# A nanobody against a bacterial OmpA family protein

The target was an OmpA family protein from bacteria.

Target sequence: MPDAATKLQIQELLNKIQDAYFDFARHTLRPDAETALRANSKTLSEIIQQYPDFRLTVEGYCDERGSDEFNMALGDARAKQAKDYLVSLGLPGGQLKTVSYGKEKQVCTEHDEDCWQKNRRAHLTQAQ

Starting nanobody, numbered sequentially along its chain: EVQLVESGGGLVQAGGSLRLSCVASGITIEGDFLAWYRQPPGNERDWVATIYDTSTYYADSVKGRFTVSRDNAKNTLYLQMNSLEPEDTATYYCWDDDRNIWGQGTLVTVSS

Computed backbone of the complex, before any changes:
């Protein structure tokens, strides 16, 4: 278990982690999502160097449109694409897991493209 | 030439079964996000089922009756349809999200 100073450093690094965004109904990574994940990989590598038991959850999210089950599938694919990209950059796959939230936990509830784009994302967080 | 070709549609009595096939050529579908959709007469195209990696997902209306699967050696996506109902009547399409391509469709008609 890391000491209090180490926990603060990890949280400061986690605050730099960026979401990877997706186009409507697609799970493939956009160039901007790849750029965000490359930056994330550098930050995550620094965390893992300081805390080798660190584990990461890659969460997949969708906007509100479509059925719950379809969005669970899409969220799963988005999370796995983001994880696979991070692994290709050198992160240890055994320390990364994926989860899909589908269209649960919307960060924006307006019915317009600006809001829907905010929800179509892969989000990286410390695994519990 | 890259294409997805569905087959196996036809006329079947309610309660019956059909297996649809979607054969890919010009691409390898292993690992792709693959889905079945259907378009009932006069209606929009509806999602039916998805297979991605080892996970499968189903629309509520077909859960427990339909099974999606993939045979990588044959480069083929399948949809096994059991306990068919007249409301399952539609043109069925396969879709590969990784390639952003659709098949041409195969018609399934379920008579009461």

All structures and binding effects described here were computed rather than measured, so however plausible, they remain predictions.

## The CDR1 and CDR2 surface

The first step, F33→W in the binder's CDR1, was predicted to hurt binding. F33 had rested against H27 in a target loop and against A73 and A77 on a target helix, whereas the tryptophan variant could not be placed reliably. Alanines leave a shallow nonpolar surface that suits a flat ring, but the larger indole may not have fitted between helix and loop.

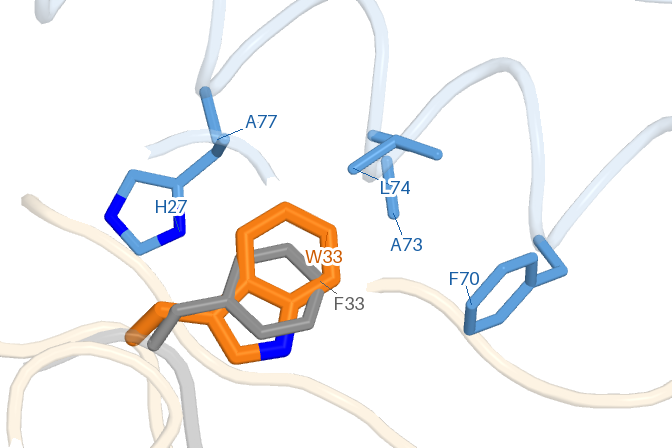
Close-up of F33→W near target H27, A73 and A77, with the old side chain in gray, the new one in orange and target residues in blue. Only one of the repeated predictions is pictured each time, with dashes for its possible hydrogen bonds; the discussion ignores those that don't recur across predictions.

Our calculations indicated that F33→L disfavored complex formation with the target. Leucine kept the position hydrophobic, yet no dependable complex emerged. Since both a larger and a smaller side chain had fared worse, the site probably called for the particular size and flat shape of phenylalanine.

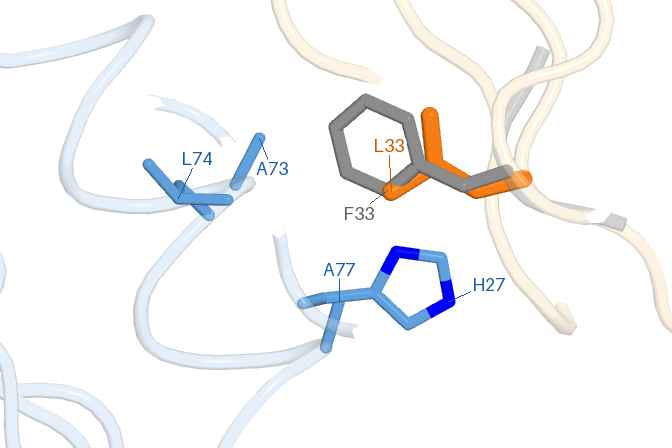
F33→L beside target H27, A73, L74 and A77.

The T50→G variant, altered in CDR2, was predicted to be less able to bind the target. T50 had leaned on target A73, and without its side chain the binding mode became uncertain. Glycine plausibly left a gap over the alanine and may also have loosened the binder's backbone.

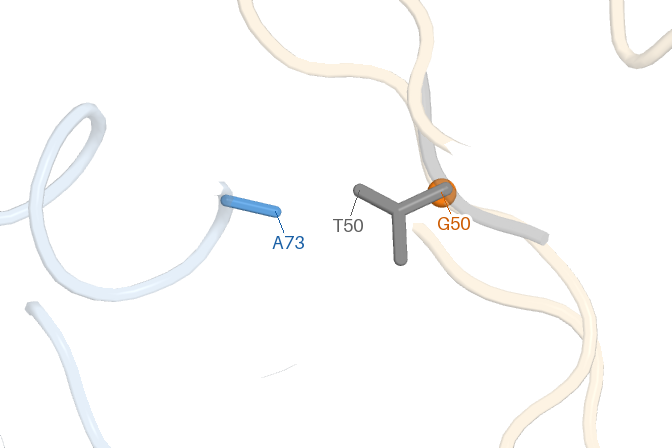
T50→G opposite target A73.

## Polar contacts of CDR2 and CDR3

With D53→G/D97→Y in place, the target was engaged worse in the model than by the running best, still the starting design. D53 in CDR2 had formed a salt bridge with target K80. D97 in CDR3 had paired with target R26 and hydrogen-bonded to both R26 and H27. The variant lacked these carboxylates and had no convincing placement, but this step could not apportion the loss between the substitutions.

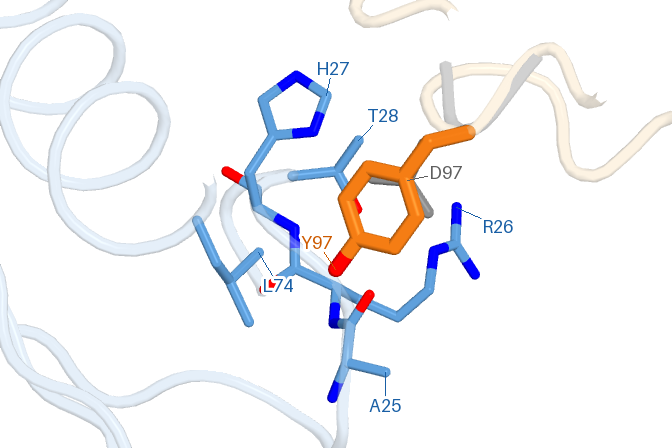
D97→Y from the D53→G/D97→Y variant, laid onto the earlier design's pose near target R26, H27 and T28.

The Y57→N change in CDR2 seemed, by calculation, to hurt. Y57 had lain along target E69, M72 and A73 while hydrogen-bonding to D76, and the variant's position on the target was unresolved. Asparagine can also donate a hydrogen bond, but it presumably lacked the reach and the broad surface of tyrosine.

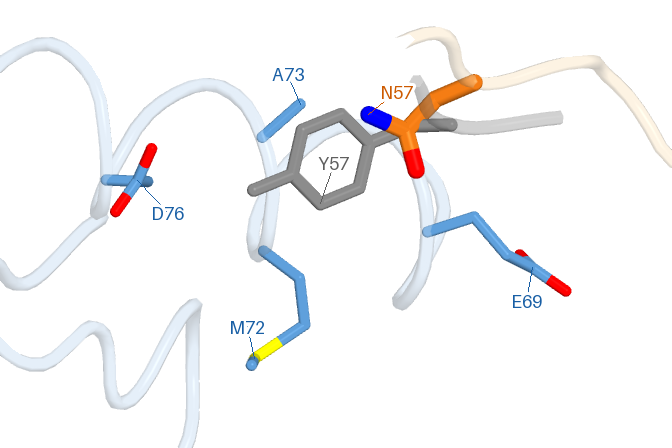
Y57→N near target E69, M72, A73 and D76.

Our calculations indicated that D97→Y on its own disfavored complex formation. No trustworthy arrangement replaced the aspartate's network with target R26 and H27, so this substitution could do harm even with D53 intact. A bulky, neutral ring was probably a poor exchange for a carboxylate facing an arginine.

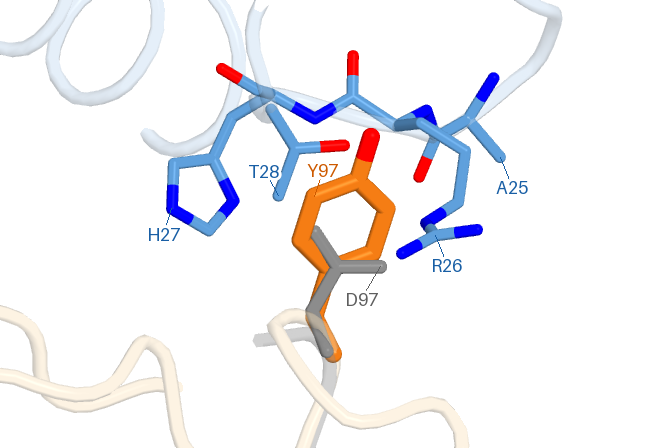
D97→Y laid onto the earlier design's pose, with target A25, R26, H27 and T28.

The D53→E/D97→Y variant was expected to be less able to bind the target. Glutamate preserved the charge that had paired with target K80, but the complex again could not be modelled with confidence. Because D97→Y had been unfavorable alone, the step said little about glutamate at position 53.

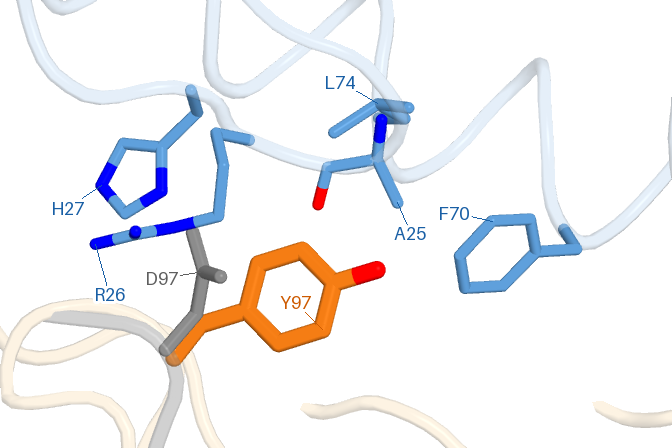
D97→Y from the D53→E/D97→Y variant, laid onto the earlier design's pose near target R26, H27, F70 and L74.

With Y57→R in place, predicted engagement was worse than for the running best. Arginine might have been expected to suit the acidic target residues E69 and D76, yet no well-defined complex formed in the model. Opposite charge apparently could not replace a rigid ring lying over M72 and A73.

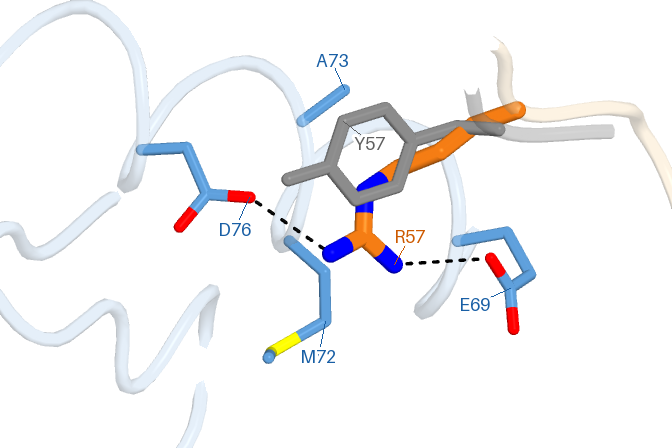
Y57→R facing target E69, M72, A73 and D76.

The D97→E/N100→D change in CDR3 was predicted to help, and this variant became the running best. E97 kept the salt bridge to target R26 and the hydrogen bonds to H27. It gave up packing against H27, but reached A25 and added a hydrogen bond to the backbone of R26. D100 only grazed R26, against which N100 had packed.

Elsewhere, binder F33 gained contact with target F70, and the backbone of binder D98 hydrogen-bonded to R26. The longer acid may have fitted the loop better, although neither substitution was tested alone.

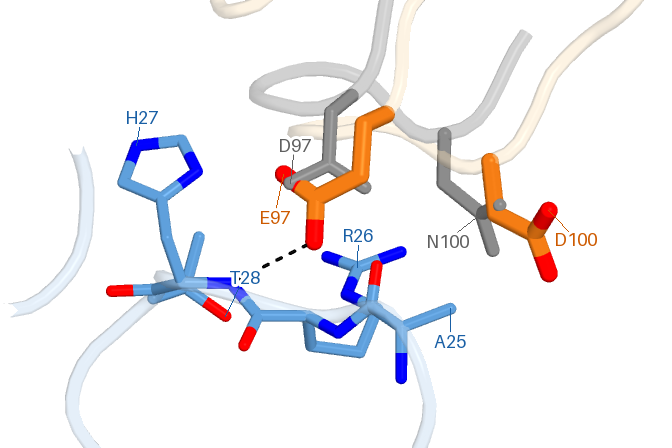
D97→E/N100→D beside target A25, R26, H27 and T28.

## The tyrosines of CDR2

Our calculations indicated that Y57→K strongly disfavored complex formation. In the running best, Y57 covered target M72, A73 and D76 and hydrogen-bonded to D76, while the lysine variant had no credible docking arrangement. Like asparagine and arginine, lysine offered a hydrogen-bond donor without an aromatic ring, which suggested that the ring's packing mattered.

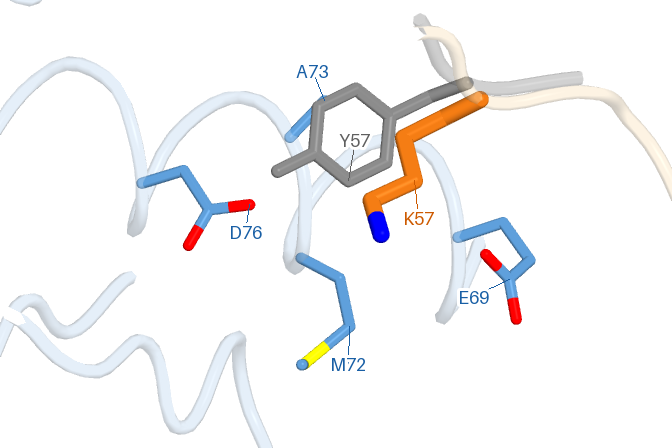
Y57→K near target E69, M72, A73 and D76.

The Y52→I variant was predicted to be less able to bind the target. Y52 had touched H27 in the target loop and A77 and K80 on the helix, and had hydrogen-bonded to Q81. With isoleucine, the binder's placement was doubtful. A shorter, branched side chain without a hydroxyl probably could neither span these residues nor serve the polar one.

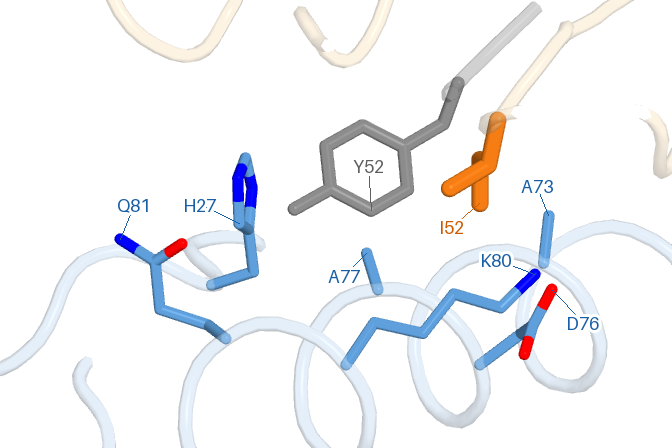
Y52→I among target H27, A77, K80 and Q81.

## The CDR3 loop and the salt bridges

With R99→E in place, the target was engaged better in the model than by the running best, and the substitution was carried forward. R99 in CDR3 had only brushed target R26, and E99 made no persistent contact with the target, so direct contacts did not explain the gain. Replacing a positive charge with a negative one near R26 may have relieved repulsion.

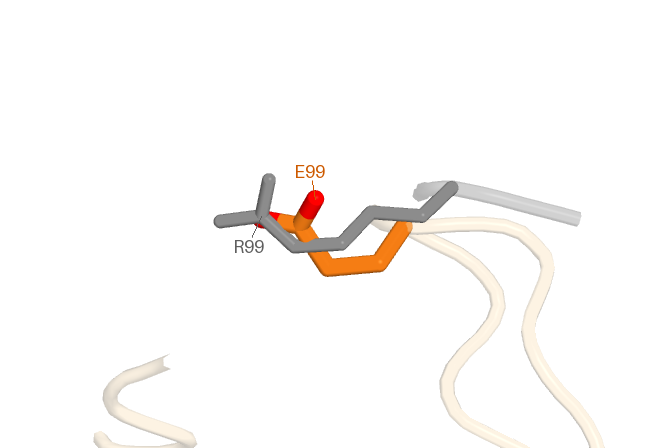
Close-up of R99→E, with no target residue near enough to be drawn.

The neighboring D98→Y change seemed, in the predictions, to hurt badly. D98 had hydrogen-bonded to target H27. Y98 lost that bond, instead packing against T28 and hydrogen-bonding to R26 through its backbone, while binder E97 gained packing against H27. The new contacts apparently did not make up for losing a small, acidic partner for the histidine.

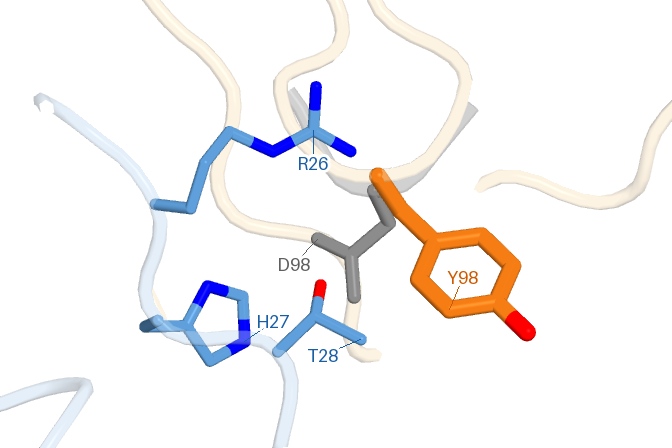
D98→Y beside target R26, H27 and T28.

Our calculations indicated that E97→Y strongly disfavored complex formation. The glutamate had supplied a salt bridge to target R26 and hydrogen bonds to the side chain and backbone of H27, and the tyrosine variant could not be positioned with any certainty. Tyrosine had now fared worse than either acid here, pointing to the carboxylate as the important feature.

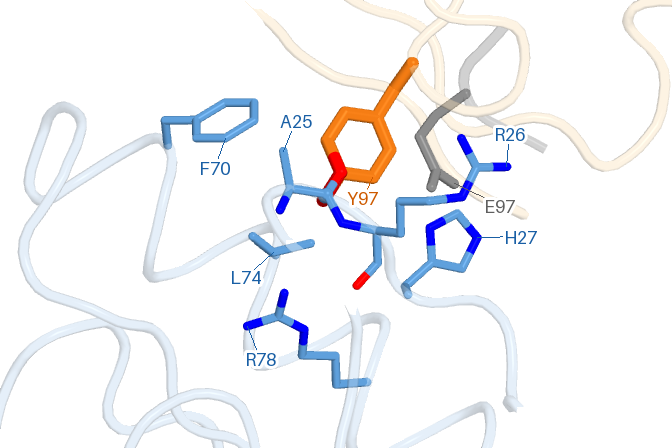
E97→Y near target A25, R26, H27, F70 and L74.

The D53→P variant, altered in CDR2, was predicted to be far less able to bind the target. D53 had both packed against target K80 and paired with its charge, and with proline no reliable complex was found. Proline removes the charge and also restricts the backbone, so the lost salt bridge, a distorted CDR2 or both could have been responsible.

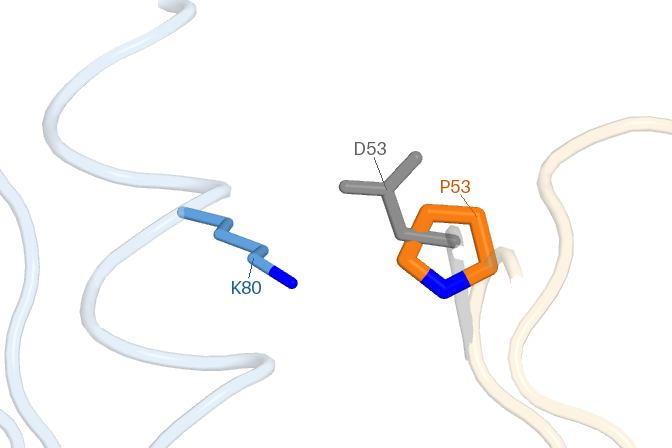
D53→P opposite target K80.

With D100→Q in place, modelled engagement was far better than for the running best, which this variant replaced. Glutamine packed against target R26, where aspartate had made only a glancing contact, although binder E97 lost its hydrogen bond to the H27 backbone. A longer, neutral polar side chain may have lain more comfortably along the arginine. Evidently, more negative charge in CDR3 was not always favored.

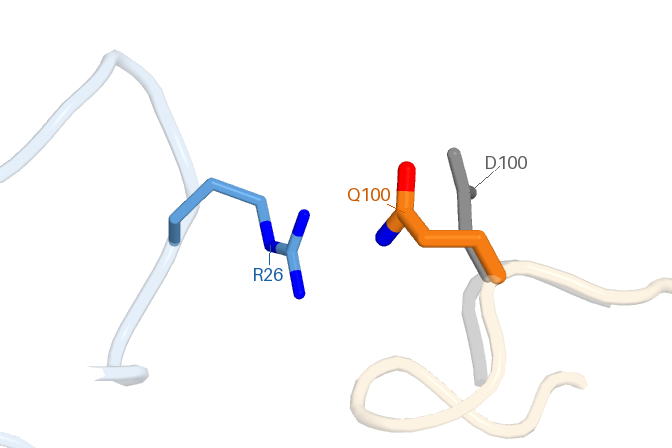
D100→Q beside target R26.

The Q100→F change was predicted to hurt severely. Phenylalanine packed against target R26 just as glutamine had, so the contacts alone did not account for the difference. Although aromatic rings can stack on arginine, this site may have preferred a flexible, polar side chain to a rigid, hydrophobic one.

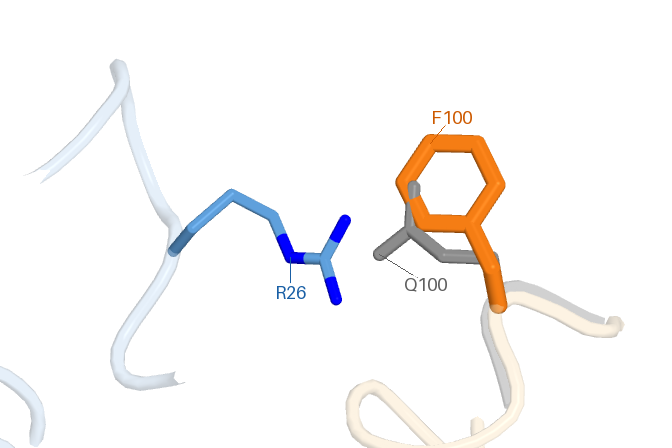
Q100→F beside target R26.

## Packing against target A73

Our calculations indicated that T50→F in CDR2 strongly disfavored complex formation. F50 kept the threonine's contact with target A73 and extended to F70, but binder D53 no longer packed against K80. The ring may have been too large for the space, shifting CDR2 against the helix. Touching more of the target did not mean fitting it better.

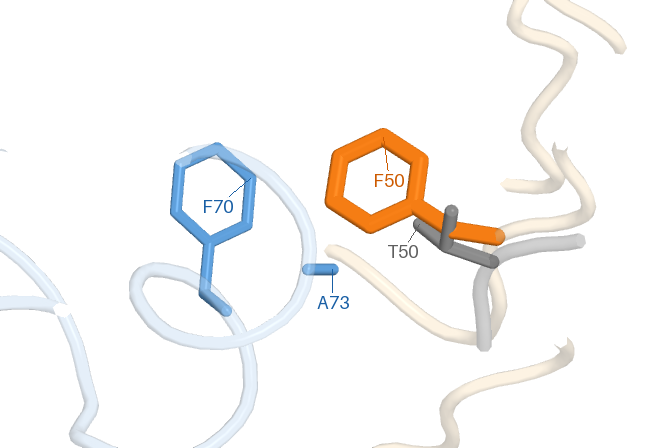
T50→F near target F70 and A73.

The T50→A variant was expected to be much less able to bind the target. Alanine scarcely reached target A73, and new packing between binder framework residue K63 and target E69 did not compensate. With glycine and alanine apparently too small and phenylalanine too large, the compact, branched threonine seemed the best match among those tried.

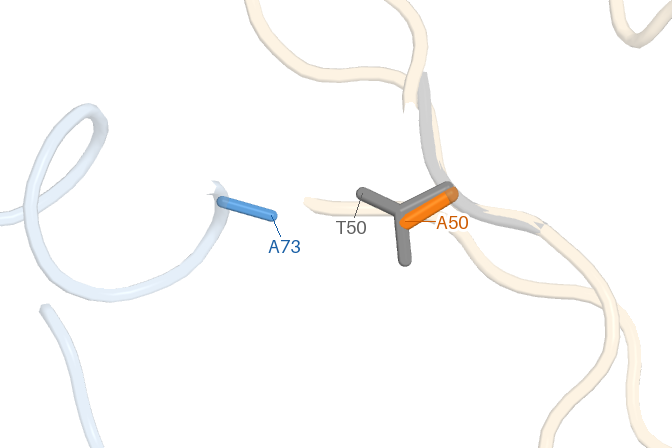
T50→A opposite target A73.

## The interface as a whole

The best design overall carried D97→E/R99→E/N100→Q, with position 100 having passed through aspartate. It was predicted to bind far better than the starting nanobody, and its interface was modelled with confidence.

Final sequence: EVQLVESGGGLVQAGGSLRLSCVASGITIEGDFLAWYRQPPGNERDWVATIYDTSTYYADSVKGRFTVSRDNAKNTLYLQMNSLEPEDTATYYCWDEDEQIWGQGTLVTVSS

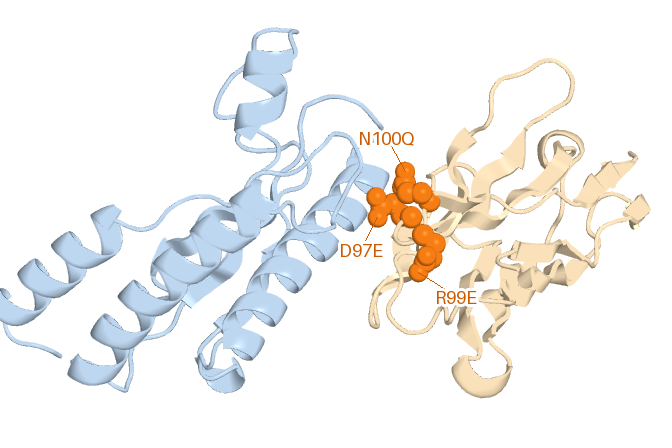
The whole final complex, with the target in pale blue, the binder in pale orange and side chains that differ from the start as orange spheres.

Along the target helix, the predictions favored closely fitted packing joined to polar contacts. Binder F33 supplied a flat ring over target A73, A77 and nearby H27, and T50 a compact side chain against A73. Binder Y52 and Y57 combined aromatic surface with hydrogen bonds to target Q81 and D76, respectively, while D53 provided an acidic partner for K80. Framework residue W47 covered target E69 and F70, but was never varied.

At the target's R26 and H27, the predictions favored an acidic, polar CDR3. This meant a carboxylate at position 97 (glutamate in the best design), aspartate at 98, glutamate rather than arginine at 99, and glutamine at 100 to lie against R26. They disfavored aromatic rings at 97, 98 and 100, larger or smaller side chains at 33 and 50, proline at 53, and the nonaromatic replacements tried for either tyrosine, even those whose charge complemented the target.